# Side-chain swaps in a minibinder against a Burkholderia multiubiquitin protein

The target was a multiubiquitin domain-containing protein from the Burkholderia cepacia complex.

Target sequence: MNQTGTEAAETLRPEQHKVYVNTEEKIVEGKFLAFQEVVKLAFPDGPFGDRIVYSVLYHYEHETQEYTLDKGQKVEVRNGMVFDVDNADRS

Starting binder: SLERLAESPRFAGLYRAAMRAEREAERRRREGEEGETEEERRLKGRVVENSRRIARHFGIDPREVERVIEEARGNPMDLYIRLLRLVARHQ

A model of the two together, with the target as the first chain:
């Protein structure tokens, strides 16, 4: 009986979330995304190594506040989150 | 509308990438450094790649995208504005 509109683009299951990583849409599962998971979404083939430093910034949908996700941390996932992932060779 | 596109996750992400590149360029100019830094070049490259990803999502002819990139002449905020307008015209 509890039917909600038929035009929803949100066909996601409750454990699935739509996020954006370097402007690419990604469907992720679970309540959290760890730093390394976000890095792999952005750069599945690397580069990886002790000399490569990754940075992960994010903001929530329709919010201006920007946050840093640090190595070893995780963030609670919400639909519409935008991640900006960058890397640099340590020099 | 341009406003709705600018608020979309993809363009919100592109804007932030462009701002990071612009802040590095301004830091370089304020500190009197000659020529583009490696950090600036890397950040600008990210903006260009994200612009291509967005254009592909909207089905824009790659030749139009490359023309817009070239017209921006390495200015990341100009590229953001030009791409936003290009996508708006495509719709």
């Amino acid at each position: 009986m509890n039917q909600t509109g038929t035009e929803a683009a949100e066909t996601l299951r409750p454990e699935q979330h739509k996020v954006y990583v370097n402007t690419e849409e990604k469907i992720v599962e679970g309540k959290f995304l760890a730093f390394q998971e976000v890095v792999k979404l952005a750069f599945p083939d690397g580069p990886f190594g002790d000399r490569i430093v990754y940075s992960v910034l994010y903001h929530y949908e329709h919010e201006t506040q920007e946050y840093t996700l640090d190595k070893g941390q995780k963030v609670e996932v919400r639909n519409g989150m935008v991640f900006d992932v960058d890397n640099a060779d340590r020099s | 509308s341009l406003e709705r596109l600018a608020e979309s996750p993809r363009f919100a992400g592109l804007y932030r990438a462009a701002m990071r590149a612009e802040r590095e360029a301004e830091r370089r100019r304020r500190e009197g450094e000659e020529g583009e830094t490696e950090e600036e070049r890397r950040l600008k490259g990210r903006v260009v790649e994200n612009s291509r990803r967005i254009a592909r999502h909207f089905g824009i002819d790659p030749r139009e995208v490359e023309r817009v990139i070239e017209e921006a002449r390495g200015n990341p905020m100009d590229l953001y504005i030009r791409l936003l307008r290009l996508v708006a015209r495509h719709q």

Every structure and binding outcome below was computed, and none was measured.

## Arg16→Tyr/Arg20→Gln

The first mutant, Arg16→Tyr/Arg20→Gln in binder helix 2, ranked far lower than the starting design. Arg16 had hydrogen-bonded to target His59 and the backbone of Glu63 and Thr64. Both arginines had formed salt bridges with target Glu66, and Arg20 also with Asp84. The mutant could not be placed reliably, perhaps because neutral side chains cannot replace those charge pairs.

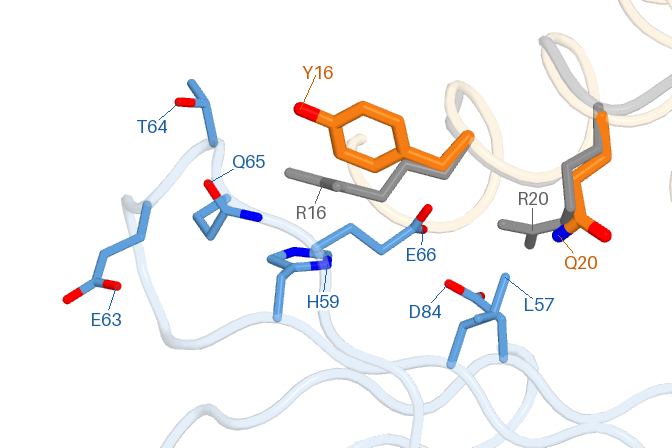
Arg16→Tyr/Arg20→Gln laid onto the earlier pose, with old side chains gray, new ones orange and target residues, including His59, Glu66 and Asp84, blue. The close-ups each come from a single predicted structure, whose polar contacts are dashed; only those that persist from model to model count as bonds in the text.

## Glu7→Lys/Arg10→Phe/Arg56→Gln

Glu7→Lys/Arg10→Phe/Arg56→Gln was predicted to impair binding severely, and no dependable complex emerged. Binder Glu7 and Arg56 had only grazed the target, whereas Arg10 in helix 2 had rested against target Tyr20 and hydrogen-bonded to the Thr23 backbone. A phenylalanine ring cannot donate that bond, a plausible cause that was not tested alone.

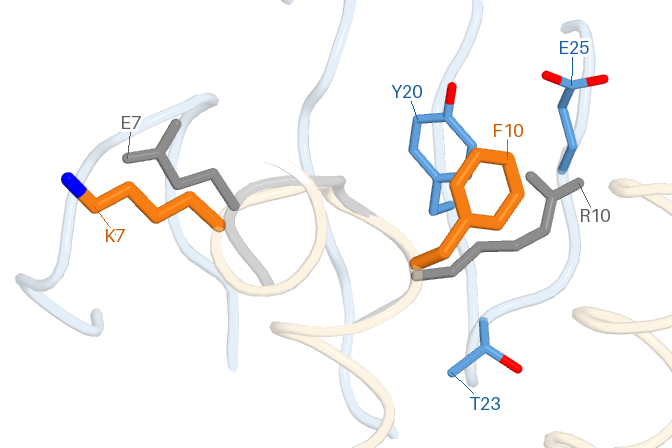
Arg10→Phe and Glu7→Lys with target Tyr20, Thr23 and Glu25.

## Arg20→Ala/Ile54→Leu

The predicted effect of Arg20→Ala/Ile54→Leu was strongly negative, leaving the binder's placement uncertain. Alanine lacks the reach and charge with which Arg20 had engaged target Leu57, Glu66 and Asp84. Reshaping Ile54, which had met target Thr23 from helix 3, may also have contributed.

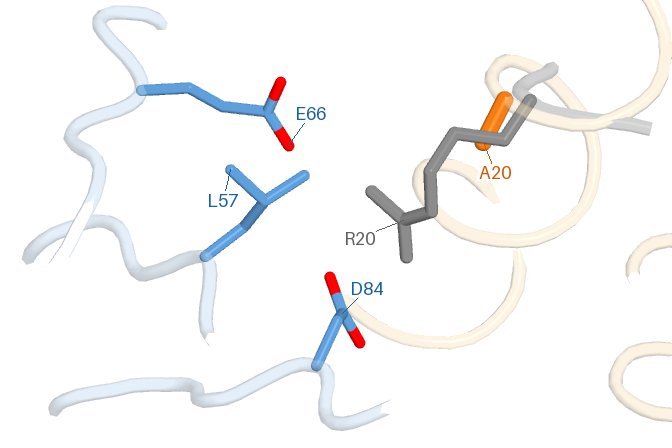
Arg20→Ala with target Leu57, Glu66 and Asp84.

## Ala12→Ser/Gly35→Pro/Asn50→Lys

Ala12→Ser/Gly35→Pro/Asn50→Lys ranked higher and became the current lead. In helix 2, Ser12 hydrogen-bonded to target His59, which alanine had merely brushed. In helix 3, Asn50 had lain against target Asn22 and Thr23; lysine kept the Thr23 contact and added a salt bridge to target Asp84. Pro35, in a loop, made no lasting target contact. The new polar bonds may have outweighed the loss of binder Arg16's bridge to target Glu66, but no single swap could be credited.

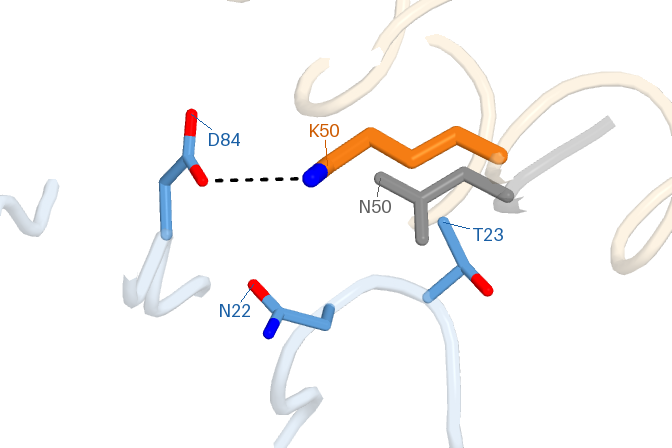
Asn50→Lys with target Asn22, Thr23 and Asp84.

## Pro9→Leu/Arg16→Leu/Arg46→Gln

Pro9→Leu/Arg16→Leu/Arg46→Gln was expected to hurt badly and gave no trustworthy pose. Binder Pro9 had sat against target Tyr20, Arg16 had bonded to the target's Glu63–Thr64 backbone, and Arg46 in helix 3 had paired with target Asp86. Removing two positive charges beside an acidic surface probably played a part.

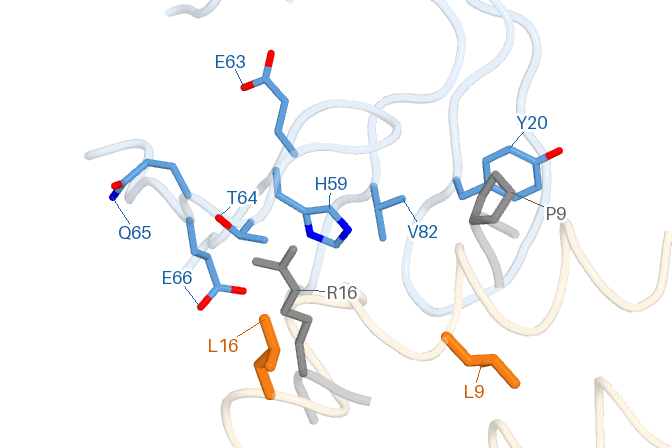
Arg16→Leu and Pro9→Leu laid onto the earlier pose, near target Tyr20, His59, Glu63 and Thr64.

## His90→Asn

His90→Asn, in binder helix 5, ranked far below the current lead. Neither side chain held a target contact, yet the binder shifted. Its Arg16 lost contacts with target His59 and the Thr64 backbone, and its Arg20 no longer packed against target Asp84. The contacts did not explain why this swap moved the binder.

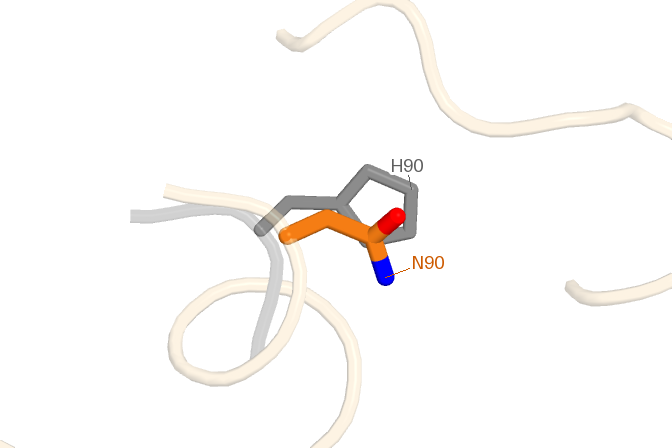
His90→Asn with the old binder laid onto the new pose and no target residue near enough to draw.

## Arg16→Asn/Arg42→Lys

For Arg16→Asn/Arg42→Lys, the predicted effect was large and negative, with no credible binding arrangement. Asparagine was probably too short to reproduce Arg16's bonds to the target's Glu63–Thr64 backbone. Lysine retained the charge of Arg42 in helix 3, but not necessarily its pairing with target Asp86.

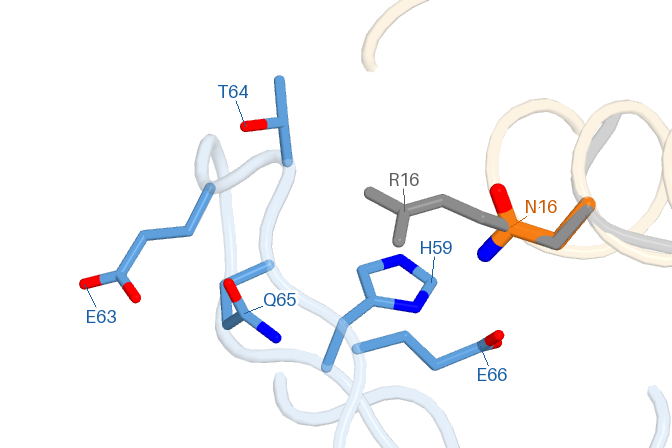
Arg16→Asn laid onto the earlier pose, near target His59, Glu63 and Thr64.

## Glu7→Tyr/Leu43→Phe

Glu7→Tyr/Leu43→Phe was predicted to impair binding greatly. The binder docked differently: position 7 in helix 1 now skimmed target Asp86 instead of His62, and Phe43 in helix 3 met target Thr23, whereas leucine had lacked a steady partner. The added rings may have favored this other orientation.

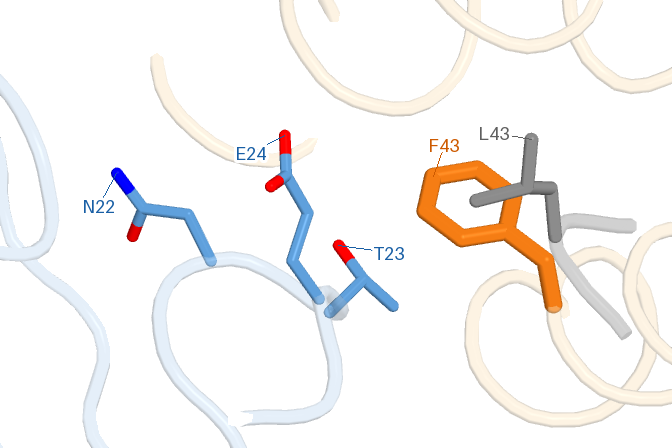
Leu43→Phe near target Asn22, Thr23 and Glu24, with the old binder laid onto the new pose.

## Arg16→Phe

Arg16→Phe alone ranked far lower than the current lead. The ring touched target Thr64 but lost arginine's contact with target His59 and its backbone hydrogen bonds. The pose shifted, and despite new packing elsewhere, binder Arg20 lost its salt bridges to target Glu66 and Asp84, a likely source of the penalty.

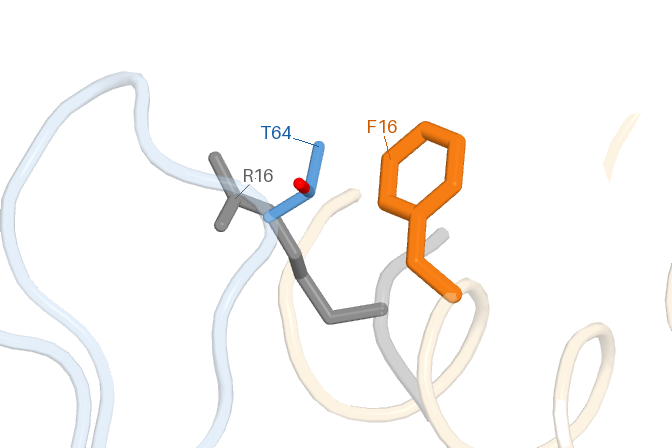
Arg16→Phe beside target Thr64, with the old binder laid onto the new pose.

## Lys50→Arg/Arg53→His

The helix 3 pair Lys50→Arg/Arg53→His was expected to hurt substantially. Arg50 kept the bridge to target Asp84 and added a hydrogen bond to target Asn22. His53 bonded to target Thr23, replacing Arg53's bond to the Asn22 backbone, while binder Arg16 lost its packing against target Thr64. These modest exchanges did not readily explain so large a drop.

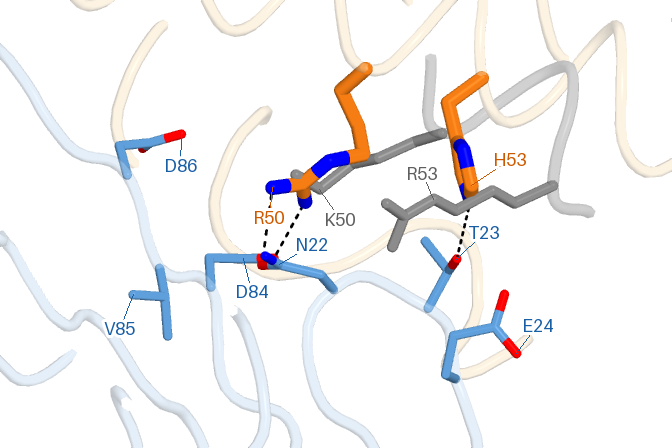
Lys50→Arg/Arg53→His with target Asn22, Thr23 and Asp84.

## Arg42→Ile

Arg42→Ile had a negative predicted effect. The salt bridge to target Asp86 disappeared, and isoleucine found no stable contact in return. This isolated swap suggested that the charge pair was useful.

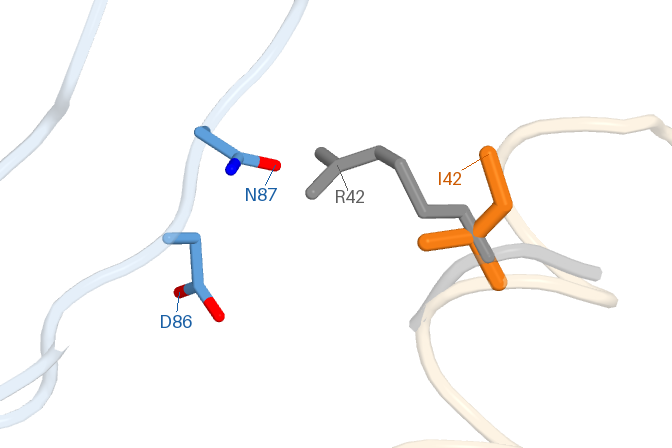
Arg42→Ile with target Asp86 and Asn87.

## Ser12→Asn/Arg16→Lys/Arg42→Leu

Ser12→Asn/Arg16→Lys/Arg42→Leu ranked far lower and could not be docked with confidence. It altered the binder's partners for target His59, the Glu63–Thr64 backbone and Asp86 together. Leucine cannot form Arg42's salt bridge, and lysine lacks arginine's broad hydrogen-bonding group, so several losses may have accumulated.

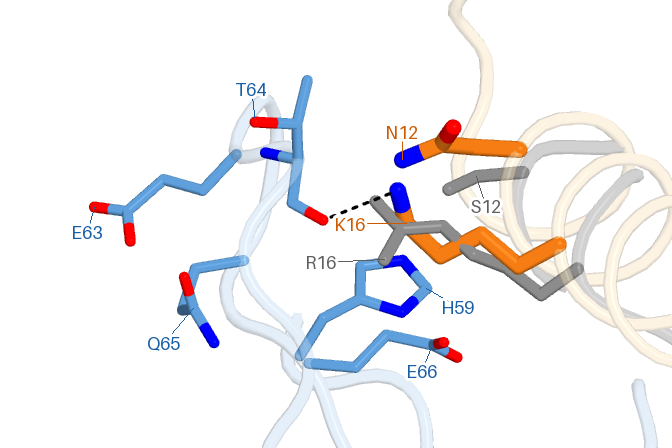
Arg16→Lys and Ser12→Asn with target His59, Glu63 and Thr64.

## Pro9→Trp/Leu43→Arg

Pro9→Trp/Leu43→Arg was predicted to impair binding sharply. Pro9 in helix 2 had nestled against target Tyr20, but the mutant adopted another pose in which neither new residue engaged the target consistently. Tryptophan may have been too bulky, although an effect of Arg43 could not be excluded.

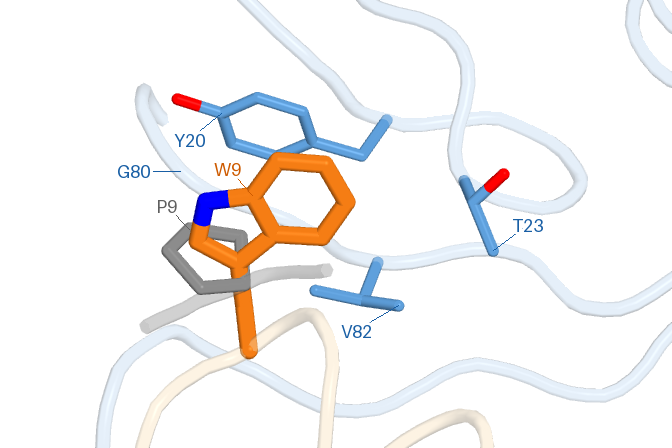
Pro9→Trp with target Tyr20, Thr23, Gly80 and Val82.

## Tyr15→Arg/Met19→Arg

Tyr15→Arg/Met19→Arg, in helix 2, was predicted to improve binding and was carried forward. Neither position had a persistent target contact before or after. Binder Arg46, however, gained a salt bridge to target Asp84 and a hydrogen bond to the Val85 backbone. The benefit therefore seemed indirect, perhaps arising from attraction to the acidic target or a small adjustment between helices.

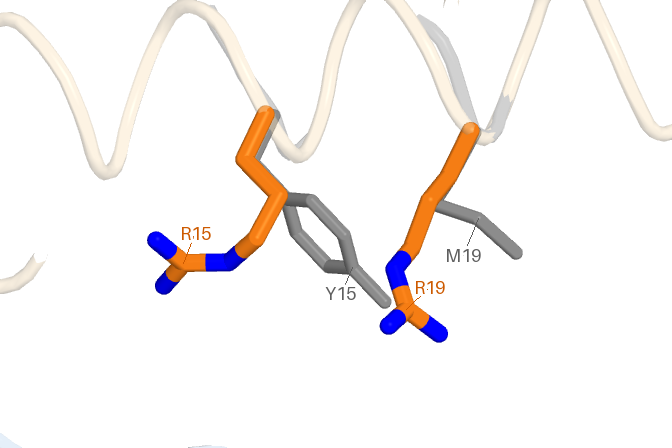
Tyr15→Arg/Met19→Arg, with no target residue near enough to draw.

## Arg16→Phe alongside Arg15 and Arg19

Repeated on the current lead, Arg16→Phe ranked higher and was kept. Arginine's hydrogen bonds gave way to packing of the ring against target His59, Thr64 and Glu66, and this time binder Arg20 retained its salt bridges. Only Arg15 and Arg19 distinguished this mutant from the earlier Phe16 mutant, so they may have steadied a pose in which the ring fitted. The same swap could thus have opposite effects in different backgrounds.

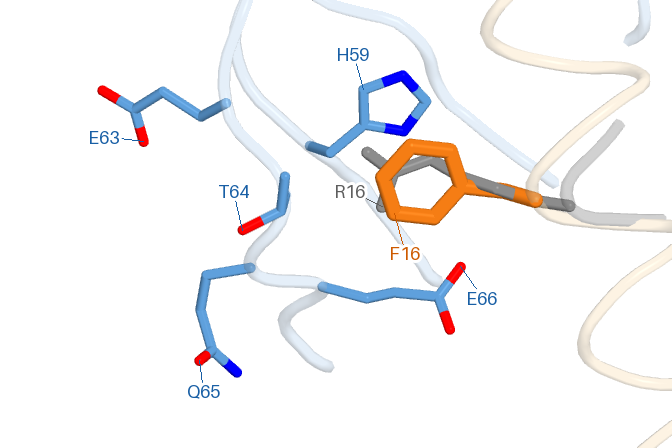
Arg16→Phe with target His59, Thr64 and Glu66.

## Glu7→Gln/Gly13→Asn/Phe16→Arg

Glu7→Gln/Gly13→Asn/Phe16→Arg was expected to hurt. Binder Gln7 stayed peripheral, Arg16 recovered its hydrogen bonds, and Asn13 in helix 2 reached target Asn22, Thr23, Val82 and the Phe83 backbone. Binder Arg20 lost its packing against target Asp84. Removal of the ring or crowding at position 13 may have outweighed the added contacts.

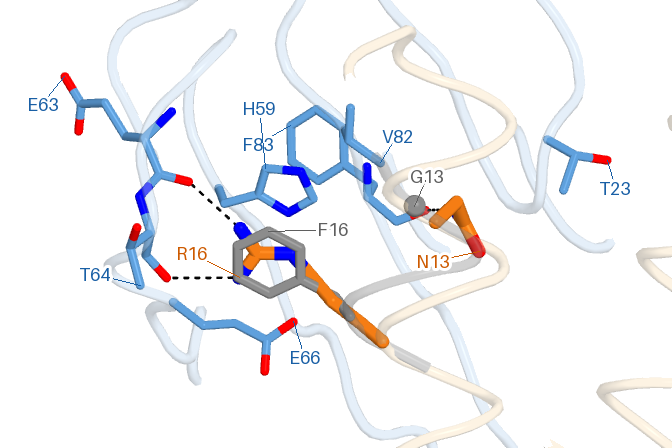
Phe16→Arg and Gly13→Asn with target Thr23, His59, Thr64, Val82 and Phe83.

## Phe16→Leu/Arg42→Val/Lys50→Pro

Phe16→Leu/Arg42→Val/Lys50→Pro ranked far below the current lead. Leu16 lay against target Leu57, Glu66 and Asp84, abandoning His59 and Thr64. Binder positions 42 and 50 lost their bridges to target Asp86 and Asp84, respectively. Binder Arg20 traded its bridge to target Glu66 for other contacts, and Arg10 lost its bond to target Thr23. The missing charge pairs probably mattered, and proline may also have strained helix 3.

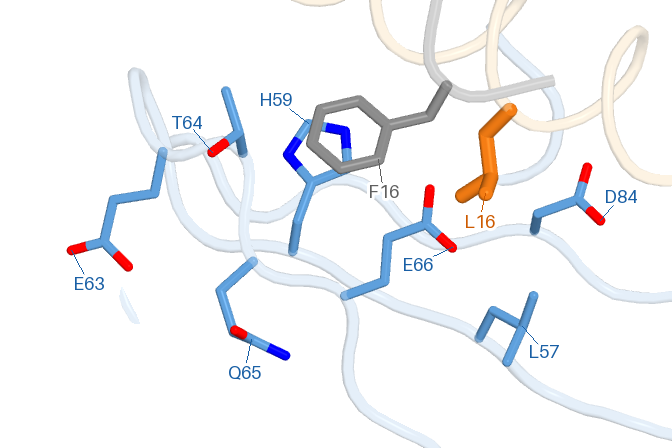
Phe16→Leu with target Leu57, His59, Thr64, Glu66 and Asp84.

## Ala12→Ser/Tyr15→Arg/Arg16→Phe/Met19→Arg/Gly35→Pro/Asn50→Lys

The best design combined these six swaps, ranked far higher than the start and had a confidently predicted interface.

Final binder: SLERLAESPRFSGLRFAARRAEREAERRRREGEEPETEEERRLKGRVVEKSRRIARHFGIDPREVERVIEEARGNPMDLYIRLLRLVARHQ

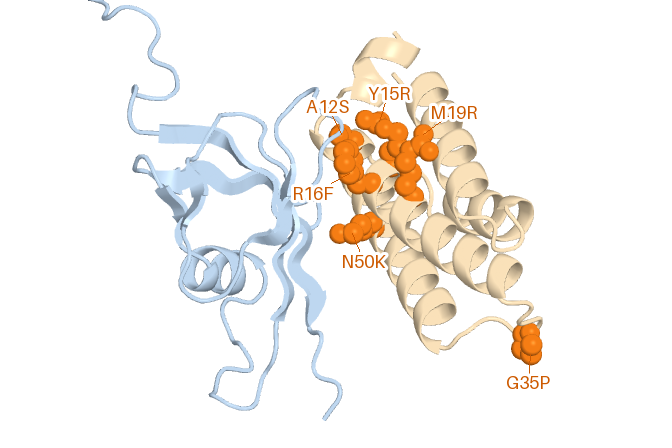
The final complex, with the target pale blue, the binder pale orange and side chains that differ from the start as orange spheres.

The predictions favored long, positive side chains facing the target's acidic residues: binder Arg20 against Glu66 and Asp84, Arg42 against Asp86, Arg46 against both aspartates, and Lys50 against Asp84. Beside target His59, they favored a small hydrogen-bonding residue, binder Ser12, and an aromatic Phe16, the latter only with Arg15 and Arg19 present. The binder's compact Pro9 and hydrogen-bond donor Arg10 covered target Tyr20, its Arg53 bonded to the target Asn22 backbone, its hydrophobic Ile54 met target Thr23, and its Glu39 paired with target Arg90. Most of these roles were inferred from contacts or combined swaps.

The predictions disfavored mutants that neutralized the basic residues at binder positions 10, 20, 42, 46 or 50, enlarged positions 9 or 43, or put proline at 50. They also argued against assuming that a position without target contacts, such as binder His90, is free to change.